Design review of an antibody Fv against UniProt Q9YH85

Target sequence, from Q9YH85: ASCIVSGYGHYLTFDGFSFDFQSSCALVLCTTIHGACERSDTFPTFTVTVTAKNEDRDTSLACVVKQVEVEVFNYYIVIHRAYKYTVMINNERLYLPLKLGQGKVNIFAFGFHIVVETDFGLKVVYDWKTFLSVTIPRSFQNLTYGLCGRYNGNPDDDLVAAGGTPRFGVTDFVQSWAKRDTFCR

Starting Fv: VH: QVQLVQSGAEVKKPGSSVKVSCKASGGTFSSYFMSWVRQAPGQGLEWIGGIIPSFGYANYNAKFQGRVTITVDKSTTTAYMELSSLRSEDTAVYFCARESGRSYSYGMDVWGQGTTVTVSS VL: DIQMTQSPSSLSASVGDRVTITCKASQSIDSYVAWYQQKPGKAPKFLIYAASSLQSGVPDRFSGSGSGTDFTLTISSLQPEDFATYFCQQSYDEPYTFGQGTKLEIK

A model of the two together, with the target as the first chain:
């Protein structure tokens, strides 16, 4: 299944629920790490985080995806639109293509996009501008949280806050998945 | 061996629409970046847009935005480009081409044979 | 949009000659340039990618060089089958853009 972020703060969850929200905070799109105690000896853990920014260019407003973060295995991957064709891996900037862990993670260019793929089927696609897609295999059904929802075939329960309790409003839901950032709104 | 086969020539009147198909065989269709490129008589090449079938989203050259729709049918491994509100300057040969994302080549390595679209009154 | 400017627009050369075609980008595009050959009535044929890498099946008399804004396609010993129009294309940023083409006539 795929979760999509597109320009002007449009989100489509794994289960097909769509909502709009504009924020400059770093927001957790999809994570397998939730709550106090996380056990992952039966499946890989990961977190994908998106940071958007309104780029006011005089008479036009644009909402861009400024940065994408992927935490997987022992890698902390940061993709920033200002540094096209490079990524930060554990605080070191590297040029594409990259093969990490003998193929556990592959990072490469594809058309107008950067692609992060893992050997367990996580795929993150970002166009360096306004479009971000996160794809996960069916084996992660009911194992994911975040703005992309629960991946359980039910769009009605996709709005689960970071504390694990259902929320009723889009604003509360999105804000609950924001990482700490003292300069965001 | 990857091959791209396009639909046949079209003659259209101004104001109408045309839909060109591009059927792929060989390789893994879902992993292609499928582009559409046109060439007016005696002119150079102009990129119209492209689509990644596995992700289902299209990119468009702003010159054509609002008049072009690019889609795919994964079950038939076919890409489509529809251009509406046709004008005489849209007369051109329309090519589909693919870029393989896993070859690190950064270019359109397989092209269809071209589809001639003629717009005349 | 990134503008790609080719020169010359056309040129004539004899079999065996060394031919050089240049392409200039309106901004730095690193090495994200492809070169294509097109014969009349045919689709373009992919020759060079990443500015200097030769596509499989392309004769080694073709070579590419350059980075940043200035790029060159060279045919080291021109053959009769090389008469064609040649295009550069940047693959750095959307939209893909092509040079206006260089028509190579063999004489």

The site lay across several target strands and their loops, centred on Ala109 to His113. At the start, VH Phe33 and Ile52 lay against target Phe110, both chains surrounded target Phe112, and VL met the target loop bearing Lys84 and Tyr85. Numbering is sequential along each chain. Binding was never measured; all structures and outcomes were computed.

Step 1. Following substitution of glutamate in place of VH Ser54 and asparagine in place of VL Glu94, predicted binding was enhanced, and this design became the incumbent. VH Glu54 only grazed target Thr135, while VL Asn94 stayed against target Phe112. Removing a charge beside that ring may have helped, although the two substitutions were not separated.

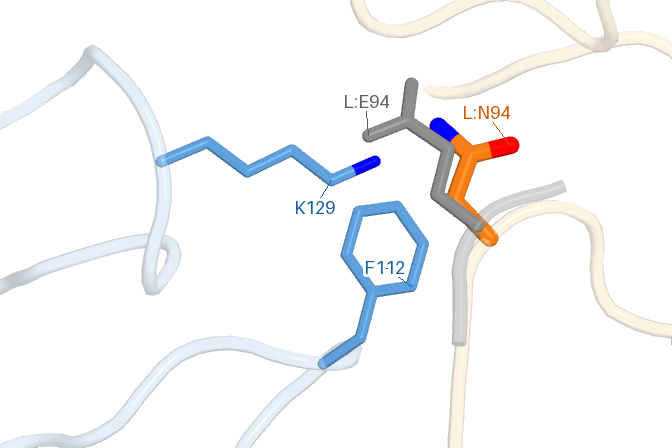
Asparagine in place of VL Glu94 near target Phe112 and Lys129, with the old side chain gray, the new orange and the target blue. Only one of the repeated predictions is pictured each time, with dashes for its possible hydrogen bonds; the text follows the consensus of the predictions, so the two can differ.

Step 2. Serine in place of VH Glu54, lysine in place of VH Arg102 and serine in place of VL Asn94 sent predicted affinity slightly down. The lysine, like the arginine, only skirted target Glu117. VL Ser94 kept its contact with target Phe112 and added a backbone hydrogen bond to target Lys129, so the contacts offered no clear cause.

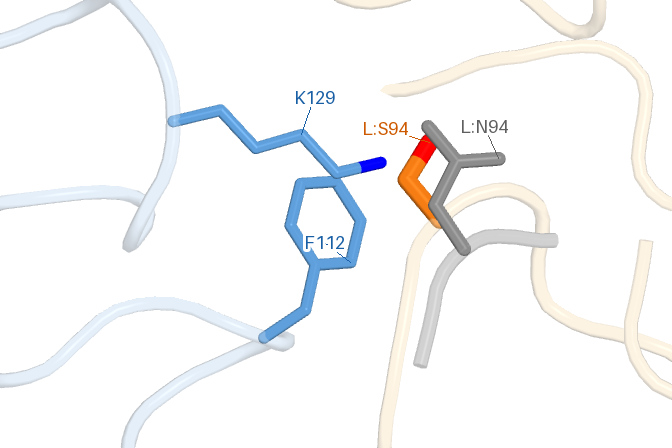
Serine in place of VL Asn94, with target Phe112 and Lys129.

Step 3. When the Fv took tryptophan in place of VH Tyr106, tyrosine in place of VL Asp30 and serine in place of VL Asn94, modelled binding stayed about the same. The tryptophan reached target Pro97 and hydrogen-bonded to the backbone of target Ala109, and the new tyrosine met target Tyr95. The added aromatic contact brought no net gain.

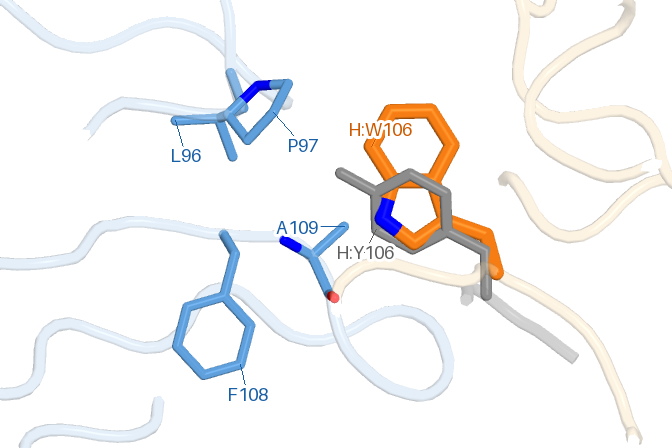
Tryptophan in place of VH Tyr106, with target Leu96, Pro97, Phe108 and Ala109.

Step 4. With tyrosine in place of VH Gly27, proline in place of VH Ser105 and alanine in place of VH Tyr106, predicted affinity rose sharply, and all three were kept. The pose shifted. VH Pro105 settled against target Tyr85, where the serine had made no lasting contact, and VH position 106 let go of target Ala109. Proline may have stiffened the loop while offering the tyrosine a nonpolar surface, but neither the alanine nor VH Tyr27, which stayed off the target, could be excluded.

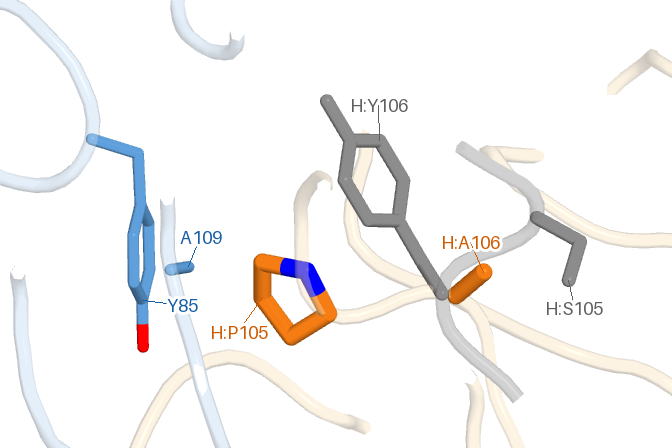
Alanine in place of VH Tyr106 and proline in place of VH Ser105 near target Tyr85 and Ala109, the old binder overlaid on the new pose.

Step 5. Carrying proline in place of VH Ser100, valine in place of VH Ser103 and tyrosine in place of VH Ala106, the Fv was essentially unchanged in predicted binding. The valine preserved the serine's hydrogen bond to target Ala109, which needed only backbone atoms. The other two positions remained out of steady contact.

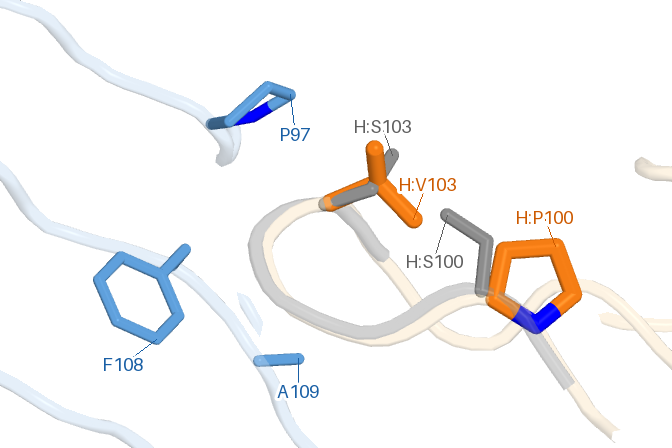
Valine in place of VH Ser103 and proline in place of VH Ser100, with target Pro97, Phe108 and Ala109.

Step 6. With tyrosine in place of both VH Glu99 and VH Ala106, the Fv was predicted to hold the target far less firmly, and no reliable pose emerged. Neither original residue had a lasting target contact. Since VH Tyr106 had been tolerated in step 5, a bulky ring at the base of CDR-H3 was the likelier cause.

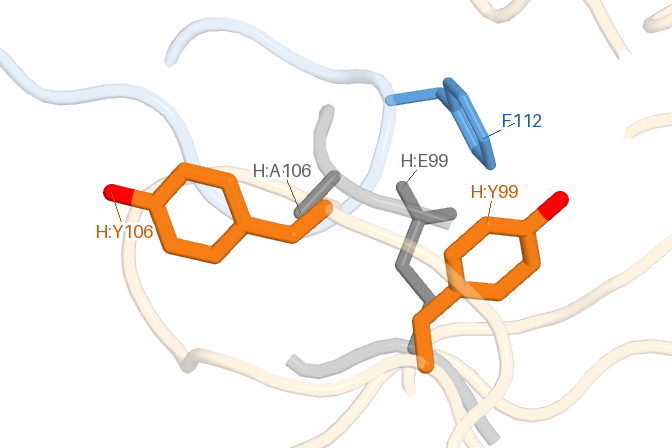
Tyrosine in place of VH Glu99 and Ala106 near target Phe112, the old binder overlaid on the new pose.

Step 7. Following substitution of proline in place of VH Ser100 and tyrosine in place of both VH Ala106 and VH Gly107, computed binding was reduced. VH Tyr106 reached target Tyr85 and Ala109, but VH Arg102 and Ser103 lost their backbone hydrogen bonds to that alanine. Comparison with step 5 suggested that VH Tyr107, itself off the target, had distorted the loop.

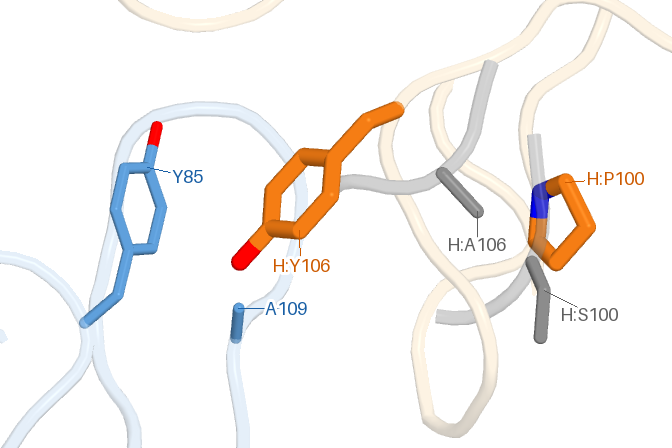
Tyrosine in place of VH Ala106 and proline in place of VH Ser100, with target Tyr85 and Ala109.

Step 8. Aspartate in place of VH Ser31, proline in place of VH Ser100 and tyrosine in place of VH Ala106 left predicted affinity flat. VH position 31 brushed target Phe110 before and after, and the others made no steady contact. This strengthened the case against VH Tyr107.

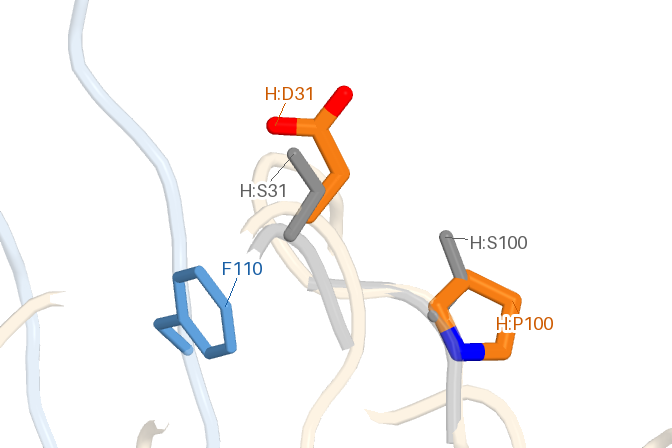
Aspartate in place of VH Ser31 and proline in place of VH Ser100, with target Phe110.

Step 9. When tryptophan was put in place of both VH Tyr57 and VH Ala106, modelled binding weakened. VH Trp57 covered target His113, Val125 and Phe131 as the tyrosine had, and VH Trp106 found no partner. VH Arg102 lost its contact with target Phe108 and its backbone bond to target Ala109, again suggesting that added bulk had disturbed CDR-H3.

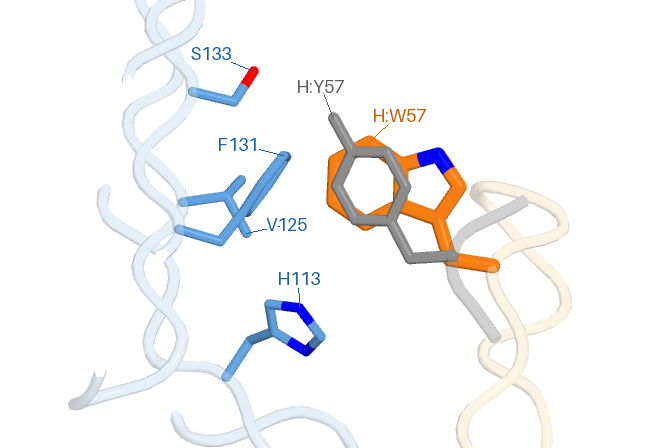
Tryptophan in place of VH Tyr57, with target His113, Val125, Phe131 and Ser133.

Step 10. With aspartate in place of VH Ser31, threonine in place of VH Ala58, and leucine in place of both VH Ala106 and VL Ser91, predicted affinity rose slightly, giving a new incumbent. VH Asp31 and VL Leu91 merely skimmed target Phe110 and Tyr85, respectively, like their predecessors, and the others stayed clear. The contacts did not explain the gain.

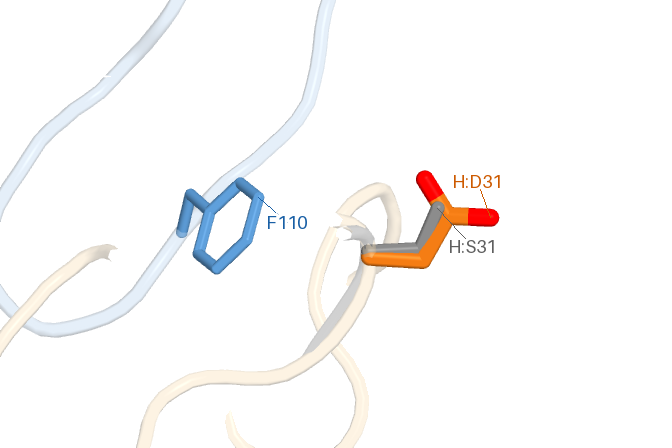
Aspartate in place of VH Ser31, with target Phe110.

Step 11. Carrying only proline in place of VH Ser100, the Fv roughly matched the incumbent in predicted binding. Neither residue engaged the target. VH Asn59 gained hydrogen bonds to target His113 and the backbone of target Phe112, perhaps offset by lost packing on those same residues.

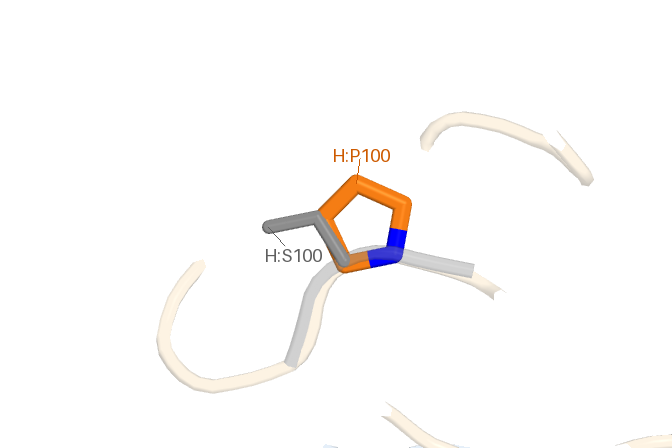
Proline in place of VH Ser100, with no target residue near enough to draw.

Step 12. With threonine in place of VH Ser30, tryptophan in place of both VH Tyr32 and VH Pro105, and tyrosine in place of VL Asp30, the modelled Fv held the target far less firmly and could not be placed with confidence. The proline had rested on target Tyr85, the aspartate had hydrogen-bonded to target Tyr95, and the other two had grazed target Phe110. Losing the proline was a plausible but unisolated cause.

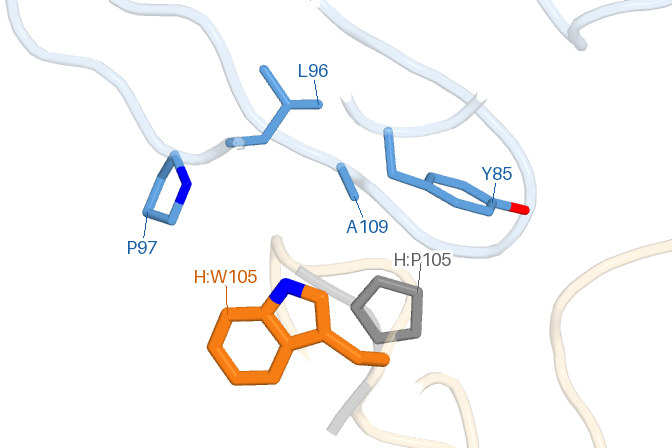
Tryptophan in place of VH Pro105, with target Tyr85, Leu96, Pro97 and Ala109.

Step 13. Following substitution of proline in place of VH Ser100 and alanine in place of VH Gly107, predicted binding was little altered. Neither position held the target before or after. VH position 107 apparently had room for a methyl group, though probably not for the ring tried in step 7.

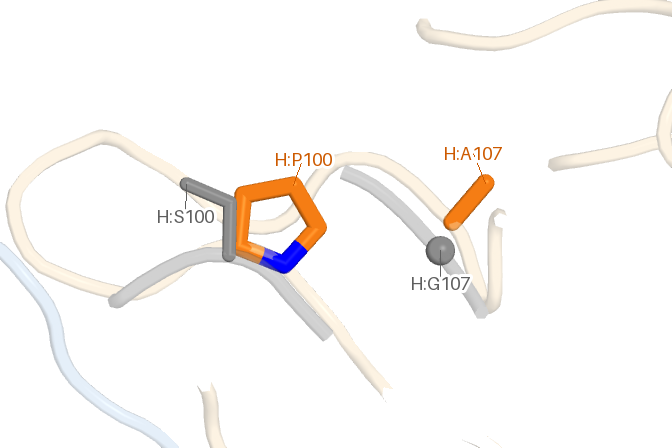
Proline in place of VH Ser100 and alanine in place of VH Gly107, with no target residue near enough to draw.

Step 14. Serine in place of VH Ile52, tryptophan in place of VH Phe55, valine in place of VL Asp30 and isoleucine in place of VL Tyr96 brought computed affinity down. VH Ser52 lost target His113, and VL Val30 lost the hydrogen bond to target Tyr95. The tryptophan moved from target Lys123 and Val125 to target Phe108, Phe110 and Val115, while VL Ile96 still touched target Phe112. Smaller side chains at the centre may have cost more than the tryptophan recovered.

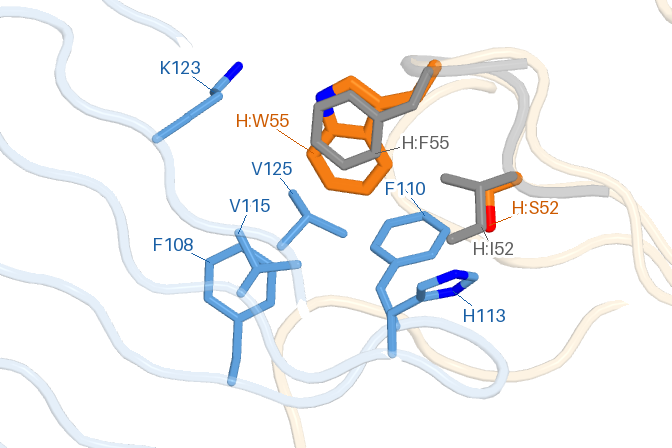
Tryptophan in place of VH Phe55 and serine in place of VH Ile52, with target Phe108, Phe110, His113, Val115, Lys123 and Val125.

Step 15. When the Fv took serine in place of VH Asp31, leucine in place of VH Phe55, proline in place of VH Ser100, threonine in place of VH Ser103 and leucine in place of VL Val33, predicted binding improved slightly, and it became the incumbent. VH Leu55 kept target Lys123 but released target Val125, and VH Thr103 retained the backbone bond to target Ala109. The other three had little or no contact. VH Asn59 gained the same hydrogen bonds as in the neutral step 11, leaving the cause unclear.

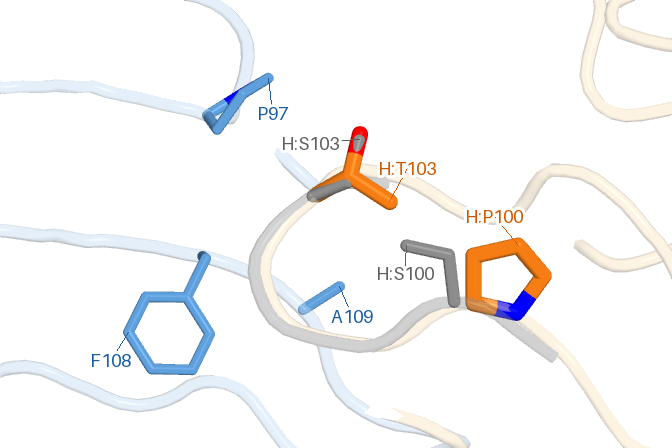
Threonine in place of VH Ser103 and proline in place of VH Ser100, with target Pro97, Phe108 and Ala109.

Step 16. With glutamate in place of VH Leu55, predicted affinity held steady, and the incumbent stood. Packing against target Lys123 became a salt bridge, whose attraction may only have repaid the cost of stripping water from the charges.

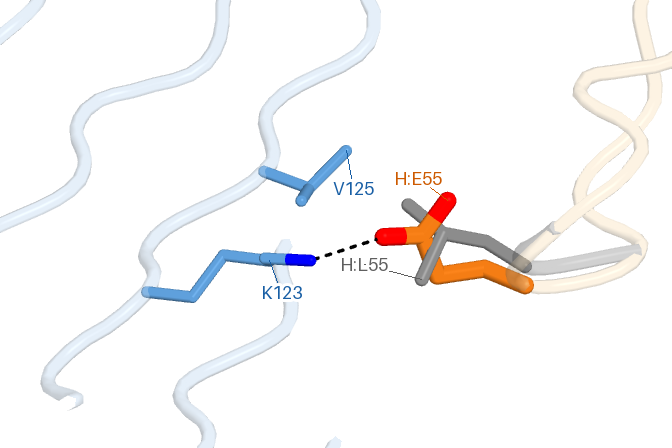
Glutamate in place of VH Leu55, with target Lys123 and Val125.

The best design was that of step 15, built on steps 1, 4 and 10. It had a confidently modelled interface and far better predicted binding than the start.

Final Fv: VH: QVQLVQSGAEVKKPGSSVKVSCKASGYTFSSYFMSWVRQAPGQGLEWIGGIIPELGYTNYNAKFQGRVTITVDKSTTTAYMELSSLRSEDTAVYFCAREPGRTYPLGMDVWGQGTTVTVSS VL: DIQMTQSPSSLSASVGDRVTITCKASQSIDSYLAWYQQKPGKAPKFLIYAASSLQSGVPDRFSGSGSGTDFTLTISSLQPEDFATYFCQQLYDNPYTFGQGTKLEIK

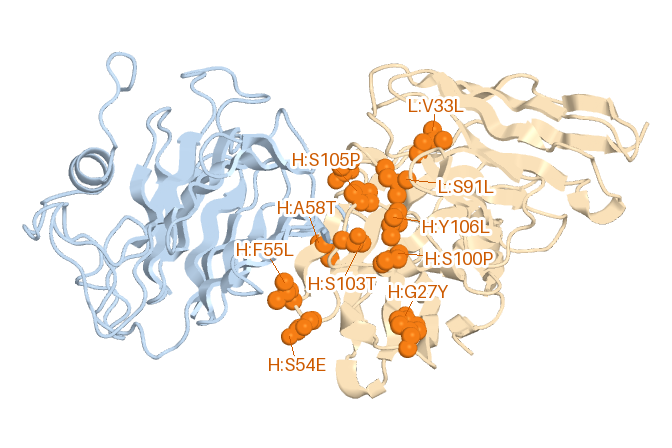
The final complex, with the target pale blue, the binder pale orange and side chains that differ from the start as orange spheres.

The predictions favored a binder that enclosed target Phe110 and Phe112 with aromatic or nonpolar side chains: VH Phe33, Trp47 and Ile52 and VL Tyr96, flanked by neutral VH Asn59 and VL Asn94. VH Tyr57 covered target Val125 and Phe131. Target Tyr85 was met by compact VH Pro105 and by VL Tyr32 and Tyr92, while acidic VL Asp30 and Asp93 paired with target Tyr95 and Lys84, respectively. Several of these positions were never varied, so their roles rested on contacts alone.

The predictions also favored keeping the backbones of VH positions 102 and 103 bonded to target Ala109, with serine, valine or threonine accepted at 103. VH position 55 took leucine or glutamate, and VH position 106 tolerated several sizes. They disfavored designs with large aromatics at VH 99, 105 or 107, paired tryptophans at VH 57 and 106, or smaller residues at VH 52 and VL 96, although each was tested only alongside other substitutions.